# Mutating a minibinder against a clostridial endosialidase

The target is an endosialidase from Clostridia.

Target sequence: MPVVSELIRIEDDGTISFGNYELATKSKLQDFEYKGDLYKVKTFHEITKLERNGMFVYESVPGTAVNHFAVDDSEVTFAVEGNQDAQITVQLEDDREYEVFIDGIAVGGMTTNVSGKLVLSVELNEGVRTEIRIAGR

Starting minibinder sequence: NYEEEAQRAAELVNDFIEKYGFEPYSSSPEQRQFLRQLTALGFDKKQLEKILTENGVYEEFPDQVEALYEFFFG

Here is the predicted structure of the unmutated complex.
Amino acid sequence: MPVVSELIRIEDDGTISFGNYELATKSKLQDFEYKGDLYKVKTFHEITKLERNGMFVYESVPGTAVNHFAVDDSEVTFAVEGNQDAQITVQLEDDREYEVFIDGIAVGGMTTNVSGKLVLSVELNEGVRTEIRIAGR
Amino acid sequence: NYEEEAQRAAELVNDFIEKYGFEPYSSSPEQRQFLRQLTALGFDKKQLEKILTENGVYEEFPDQVEALYEFFFG
Repeated sequence: MPVVSELIRIEDDGTISFGNYELATKSKLQDFEYKGDLYKVKTFHEITKLERNGMFVYESVPGTAVNHFAVDDSEVTFAVEGNQDAQITVQLEDDREYEVFIDGIAVGGMTTNVSGKLVLSVELNEGVRTEIRIAGR
Repeated sequence: NYEEEAQRAAELVNDFIEKYGFEPYSSSPEQRQFLRQLTALGFDKKQLEKILTENGVYEEFPDQVEALYEFFFG
């Protein structure tokens, strides 16, 4: 599933998908209920951003589409698509090391920045799904 | 360290706005690089507001800094 025309949806497997990098202007949808939380998505060709209860979850520059976004105890997984390389930022736990996998290949352990976020540079090509897994150590 | 990264954020924002101006719908490579660099520093809205106010960036470019806040946090 490439872009998310309704901006955010719940998938059959209980994960969420969001983002539409094809939009010419910024669109947002807020107060989207999922698993007891309120989500806000903001997306177009220059940015895709997801917040949970007003707190940062995901951001890309430029825009992306994200499918099957899932967070459990120590792991974040999703598929991402975009029409050019993107910088992706994900909110994680403070004081915890993570291992990053891109299309199943370990790219190394990574350190969060000042605000507990992990910053990835990912090569993206339109029509090509890239699988991201960020696992706590 | 926080203070070093805060100074980098203030200089980054000041220098970008002064040279190019911030246009929320621009697809320019210069603006995309600016946005990526600012995001990578990882400041939340309150932190960035404090940084840009204390370093005089908001005073110099109030309308464009407000547009930047709306772009990232609005």

All structures and binding effects described here come from prediction, not measurement.

## p.Ser27Val

Does p.Ser27Val reduce the binder's affinity for the target? Yes, predicted affinity decreases. Ser27, in a binder loop, hydrogen bonds to the target's His45 and Glu46. Valine has no hydroxyl for such bonds, which may explain the loss, although the mutant cannot be placed reliably on the target. The starting design remains the current lead.

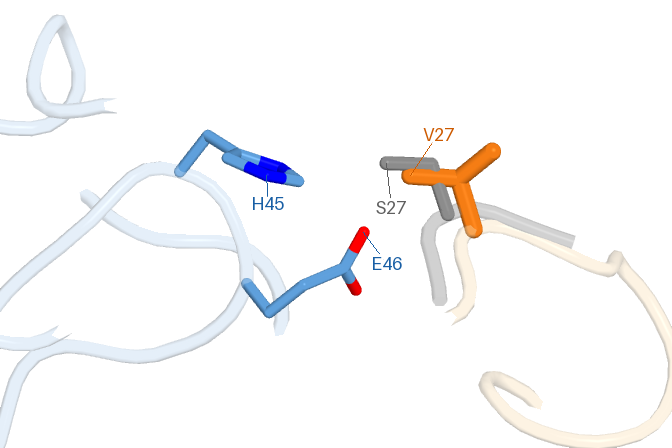
The site of p.Ser27Val, with the old side chain in gray, the new one in orange, and target His45 and Glu46 in blue. Here and below, any dashes link polar atoms that lie close in one sampled model; the text goes by what most predictions agree on, which may be fewer bonds.

## p.Ser26His

Does p.Ser26His weaken binding? No, modelled binding looks unaffected. At this loop position, serine and histidine alike only graze target Glu46. Contacts shift elsewhere: binder Tyr25, for example, trades packing on target Thr25 and Phe44 for a backbone hydrogen bond to His45. Gains and losses may cancel, and the mutation is not kept.

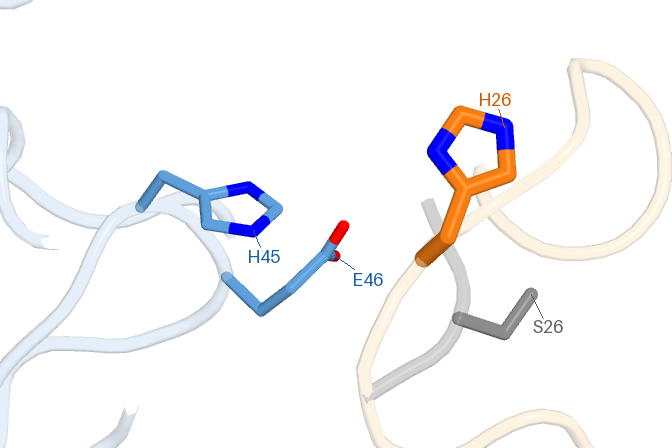
The mutation p.Ser26His beside target His45 and Glu46.

## p.Tyr20His and p.Ser26His

Compared with the current lead, does the mutant with p.Tyr20His and p.Ser26His bind better? No, predicted binding is on a par. Binder position 20, in helix 1, makes no lasting target contact with either side chain, and position 26 again only brushes target Glu46. Among other shifts, binder Arg32 loses its salt bridge to that glutamate at no evident net cost. Neither mutation is kept.

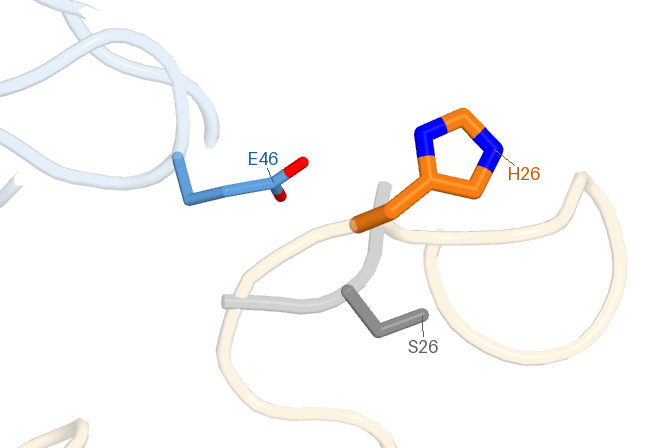
The p.Ser26His site with target Glu46.

## p.Phe71Glu

Is p.Phe71Glu tolerated without loss of affinity? No, affinity is predicted to fall. Phe71, in binder helix 4, rests against target Phe44 and Ile47 while its backbone hydrogen bonds to Lys42. The mutant has no dependable bound structure, but a charged carboxylate probably suits this hydrophobic patch poorly. Phenylalanine stays.

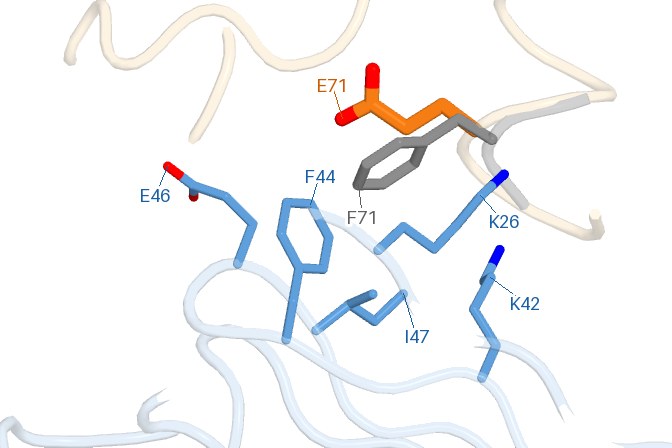
The mutation p.Phe71Glu among target Lys26, Lys42, Phe44, Glu46 and Ile47.

## p.Arg36Val

Does p.Arg36Val reduce affinity for the target? No, predicted affinity increases greatly. Arg36, in binder helix 2, packs against target Val61 and Gln87 and hydrogen bonds to the backbones of Val61 and Asp85. Valine gives up those bonds but keeps the packing. Binder Arg32 now settles against target Val61 and Pro62, and binder Thr39 against target Phe56, though binder Phe72 leaves target Ile47. A compact nonpolar side chain may let the helix sit more snugly and avoid the cost of partly burying a charge. This mutant becomes the current lead.

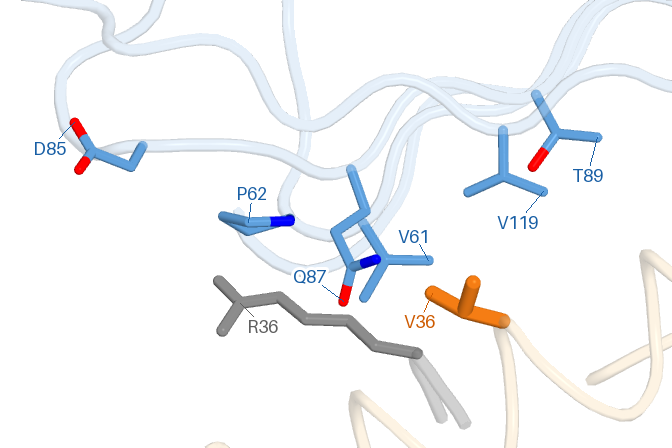
The mutation p.Arg36Val with target Val61, Pro62, Asp85, Gln87, Thr89 and Val119.

## p.Ser26His in the p.Arg36Val background

Does p.Ser26His weaken binding in this background? Yes, it is predicted to. Histidine, like serine, still hardly meets target Glu46. Despite some gains elsewhere, binder Tyr25 loses its packing on target Phe44, and binder Arg32 its salt bridge to target Glu46. Both losses also occur in the neutral double mutant above, so the contacts do not fully explain the decline. Serine stays.

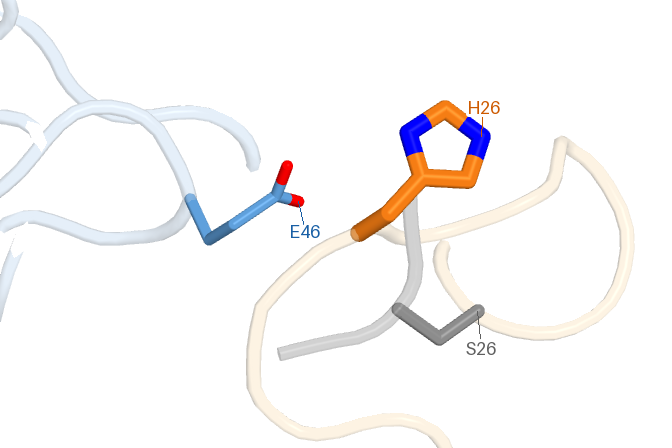
A close view of p.Ser26His and target Glu46.

## p.Leu35Lys

Does the p.Leu35Lys mutant bind better than the current lead? No, computed binding declines. Leu35, in binder helix 2, lightly touches target Glu59 and Val61. Lysine forms a salt bridge with target Glu46, while binder Gly74 loses a backbone hydrogen bond to target Lys42. The new charge pair may not repay the cost of stripping water from lysine, and the mutation is dropped.

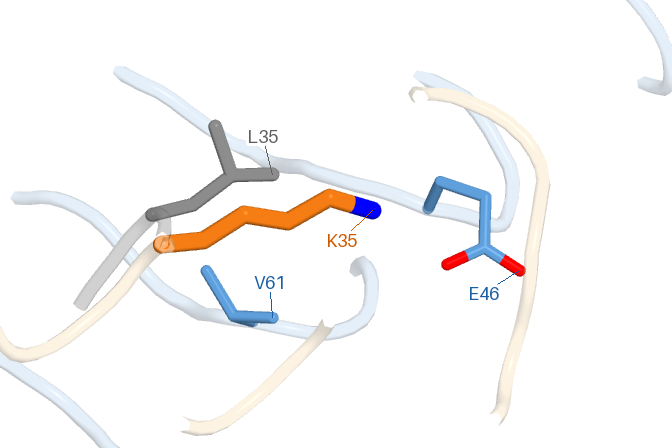
The mutation p.Leu35Lys with target Glu46 and Val61.

## p.Arg32Gln

Is p.Arg32Gln tolerated without loss of affinity? No, the predicted loss is large. From binder helix 2, Arg32 forms a salt bridge with target Glu46, hydrogen bonds to Gln84, and lies against Val61 and Pro62. Glutamine retains only the Val61 contact, presumably because it lacks arginine's reach and positive charge. Arginine stays.

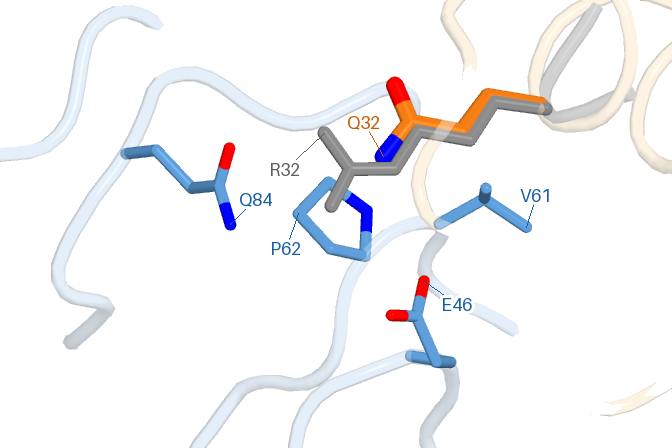
The mutation p.Arg32Gln among target Glu46, Val61, Pro62 and Gln84.

## p.Thr39Val

Does p.Thr39Val reduce the binder's affinity? Yes, modelled affinity drops sharply. Thr39, in binder helix 2, packs against target Phe56, Glu59 and Thr89 and hydrogen bonds to Glu59. Valine is nearly the same shape, with a methyl in place of the hydroxyl. That points to the hydrogen bond as the cause, though the mutant's position on the target is too uncertain to confirm it. The lead is unchanged.

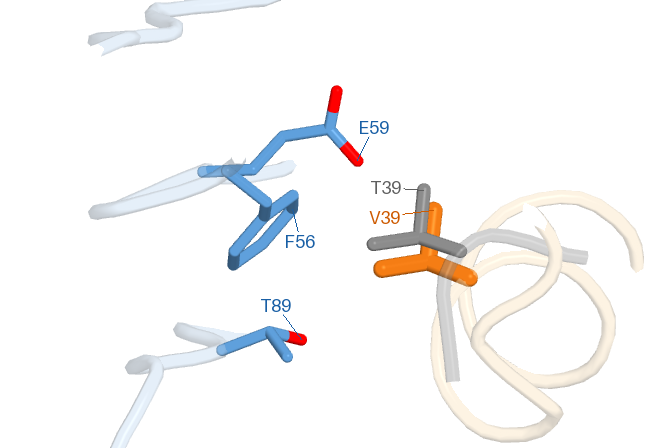
The mutation p.Thr39Val with target Phe56, Glu59 and Thr89.

## p.Leu35Ile

Does p.Leu35Ile weaken binding? No, it is predicted to strengthen it. Where leucine only skims target Glu59 and Val61, isoleucine packs against Val61. Unlike lysine, it keeps this helix 2 position nonpolar, and branching nearer the backbone may fit the target's surface better. This mutant, which also carries p.Arg36Val, becomes the current lead.

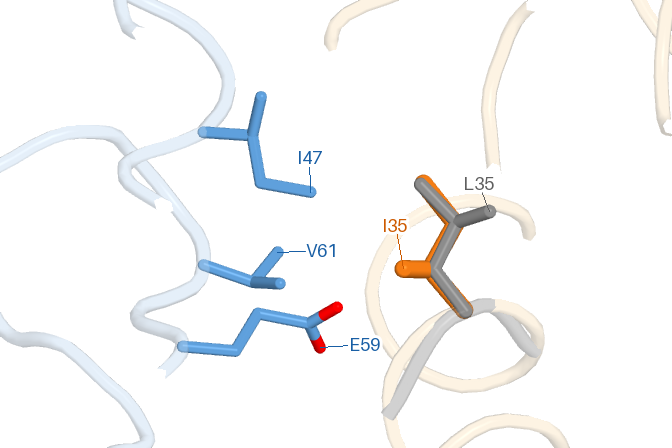
The mutation p.Leu35Ile with target Ile47, Glu59 and Val61.

## p.Phe71Trp and p.Gly74Asp

Compared with the current lead, does the mutant with p.Phe71Trp and p.Gly74Asp bind better? Yes, predicted binding improves. In the lead, binder Phe71 packs only on target Ile47. The larger tryptophan ring covers Phe44 as well and keeps the backbone bond to Lys42. At the binder's C terminus, Asp74 makes a backbone hydrogen bond to target Lys42, whereas glycine bonds to Lys40. A few contacts disappear, including that of binder Ile35 with target Val61.

Broader aromatic packing or extra negative charge near the lysines could each help, but neither mutation is tested alone. Both pass into the current lead.

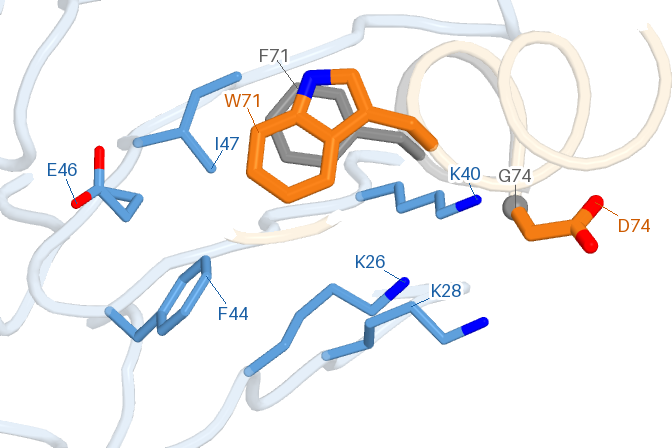
The mutations p.Phe71Trp and p.Gly74Asp with target Lys26, Lys28, Lys40, Phe44, Glu46 and Ile47.

## p.Thr39Ile

Is p.Thr39Ile tolerated without loss of affinity? No, computed affinity falls steeply. Isoleucine preserves threonine's packing on target Phe56 and Glu59 and adds Thr89, but loses the hydrogen bond to Glu59. Together with the valine result, this suggests that packing cannot replace a hydroxyl next to that carboxylate. Threonine stays.

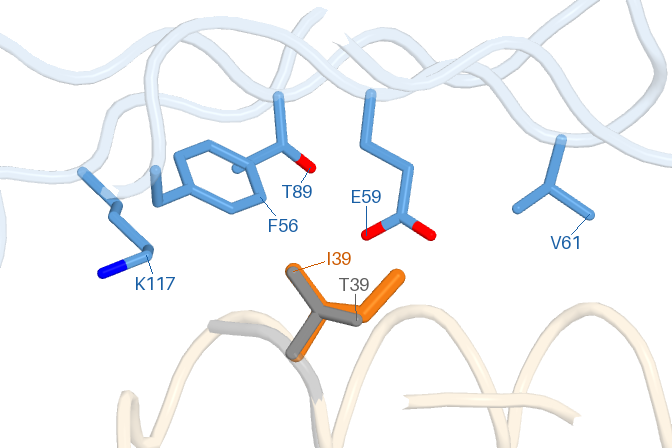
The mutation p.Thr39Ile among target Phe56, Glu59, Val61, Thr89 and Lys117.

## p.Ser27Asp and p.Arg32Val

Do p.Ser27Asp and p.Arg32Val together reduce affinity? Yes, predicted affinity decreases greatly. In the binder loop, aspartate loses serine's hydrogen bond to target Glu46 and scarcely touches it. In helix 2, valine keeps arginine's contact with target Val61 but loses Glu46, Pro62 and Gln84. The target's Glu46 thus loses its partners and may repel the new aspartate, although the two mutations' effects cannot be separated. Both are dropped.

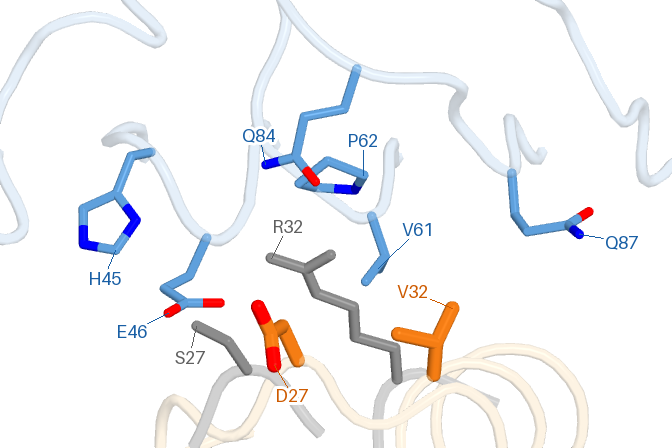
The mutations p.Arg32Val and p.Ser27Asp with target His45, Glu46, Val61, Pro62, Gln84 and Gln87.

## p.Gly42Ser

Does p.Gly42Ser weaken binding? No, predicted binding looks unaffected. Gly42, in a binder loop, makes only glancing contact with target Ser115 and Lys117. Serine hydrogen bonds to both, but binder Ala40 loses its backbone bond to target Ser115. The new bonds may simply replace that one and others made with water. Glycine stays.

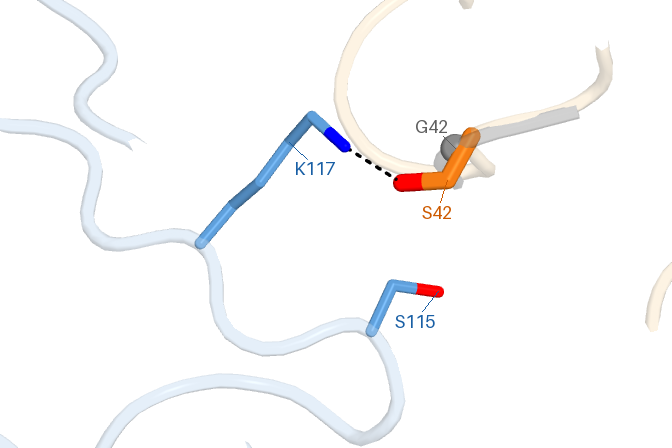
The mutation p.Gly42Ser beside target Ser115 and Lys117.

## p.Ile35His and p.Ala40Tyr

Does the mutant with p.Ile35His and p.Ala40Tyr bind better than the current lead? No, modelled binding is about equal. Both positions lie in binder helix 2. Isoleucine only brushes target Glu59 and Val61 in this lead, whereas histidine packs on both and on Ile47, and hydrogen bonds to Glu59. Tyrosine adds packing on target Asn113, Lys117 and Val119, keeping alanine's backbone bond to Asn113 but not the one to Ser115.

Meanwhile, binder Thr39 and Trp71 stop packing on target Glu59 and Ile47, respectively, which may offset the gains. Neither mutation is kept.

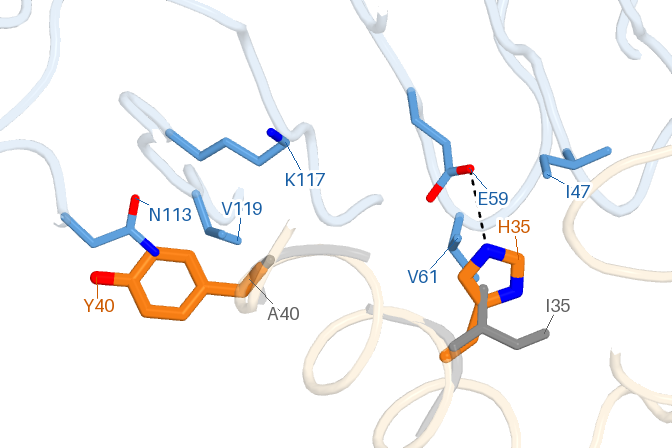
The mutations p.Ala40Tyr and p.Ile35His with target Ile47, Glu59, Val61, Asn113, Lys117 and Val119.

## p.Arg32Ile

Is p.Arg32Ile tolerated without loss of affinity? No, a large loss is predicted. Isoleucine still packs on target Val61, but arginine's links to Glu46, Pro62 and Gln84 vanish, and binder Val36 also loses its packing on target Val61. Hydrophobic contact alone appears insufficient here, so arginine stays.

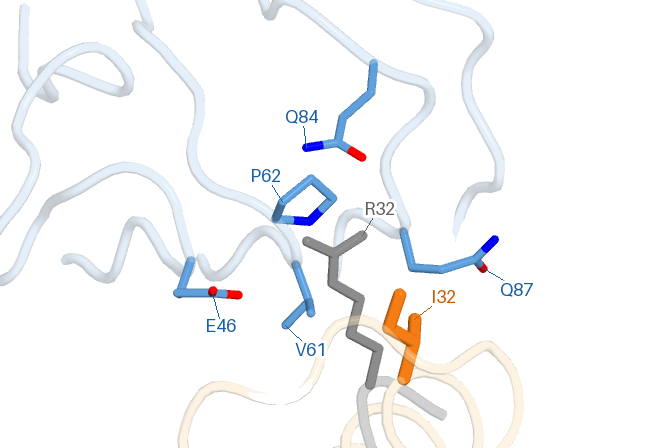
The mutation p.Arg32Ile among target Glu46, Val61, Pro62, Gln84 and Gln87.

## p.Phe72Gln

Does p.Phe72Gln reduce the binder's affinity? No, computed affinity seems steady. In the current lead, this helix 4 residue engages target Lys49 through a backbone hydrogen bond, which glutamine also makes. The ring therefore seems dispensable at this interface, but the mutation brings no clear gain and is not kept.

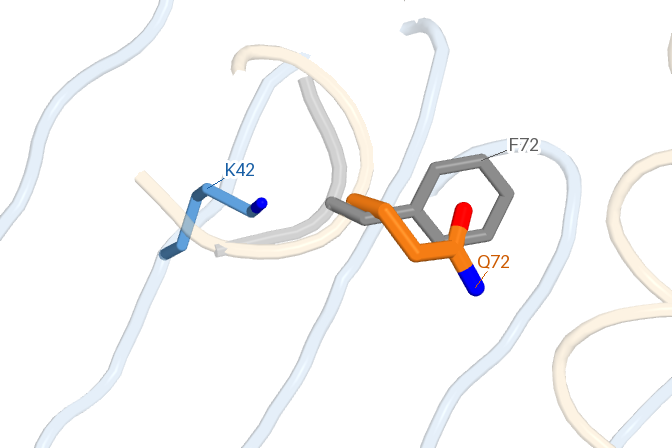
The p.Phe72Gln site with target Lys42.

## p.Glu5Ile and p.Glu70Gln

Do p.Glu5Ile and p.Glu70Gln weaken binding? No, binding is predicted to stay much the same. In binder helix 1, isoleucine packs on target Val114, which glutamate only grazes. In helix 4, position 70 has minimal contact with target Lys26 before and after. Both sites may be too peripheral to matter much, and the lead is unchanged.

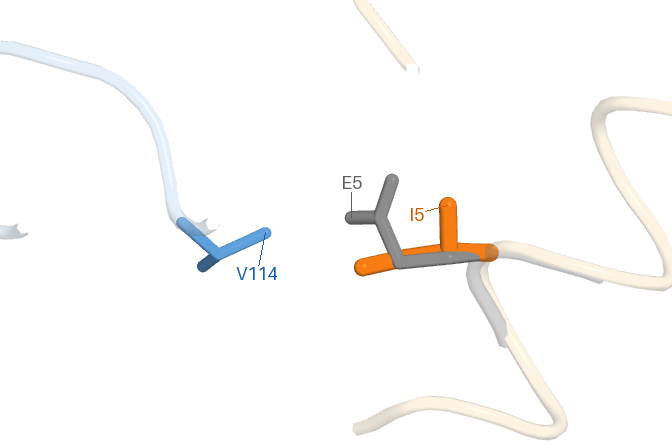
The mutation p.Glu5Ile beside target Val114.

## The final design and what the target wants

The best design carries p.Leu35Ile, p.Arg36Val, p.Phe71Trp and p.Gly74Asp. It is predicted to bind far better than the starting design, and its interface is modelled with confidence.

Final sequence: NYEEEAQRAAELVNDFIEKYGFEPYSSSPEQRQFIVQLTALGFDKKQLEKILTENGVYEEFPDQVEALYEWFFD

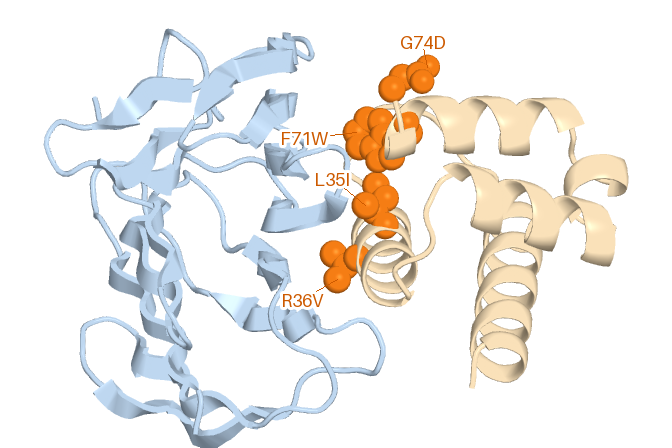
The whole final complex, with the target in pale blue, the binder in pale orange, and side chains that differ from the start as orange spheres.

The predictions favor a binder whose helix 2 combines polar anchors with compact nonpolar packing. The anchors are Arg32, which reaches target Glu46 and Gln84 across Val61 and Pro62, and Thr39, which offers a hydroxyl to target Glu59. Between them, valine is favored at position 36, against target Val61, Gln87 and Val119, and isoleucine is preferred to leucine or lysine at 35.

Outside that helix, the predictions favor binder Ser27 as a hydrogen bond partner for target Glu46, and an aromatic residue at binder position 71 over target Phe44 and Ile47. Tryptophan there does best in combination with binder Asp74, with the backbone of this end of the binder bonding to target Lys42 and Lys49.

They argue against shorter, uncharged residues at binder position 32, nonpolar replacements for the hydroxyls at 27 and 39, long cationic side chains at 35 and 36, and a carboxylate at 71. Histidine at 26 is neutral at best, and mutants with extra contacts at 5, 40 or 42 show no predicted gain in binding.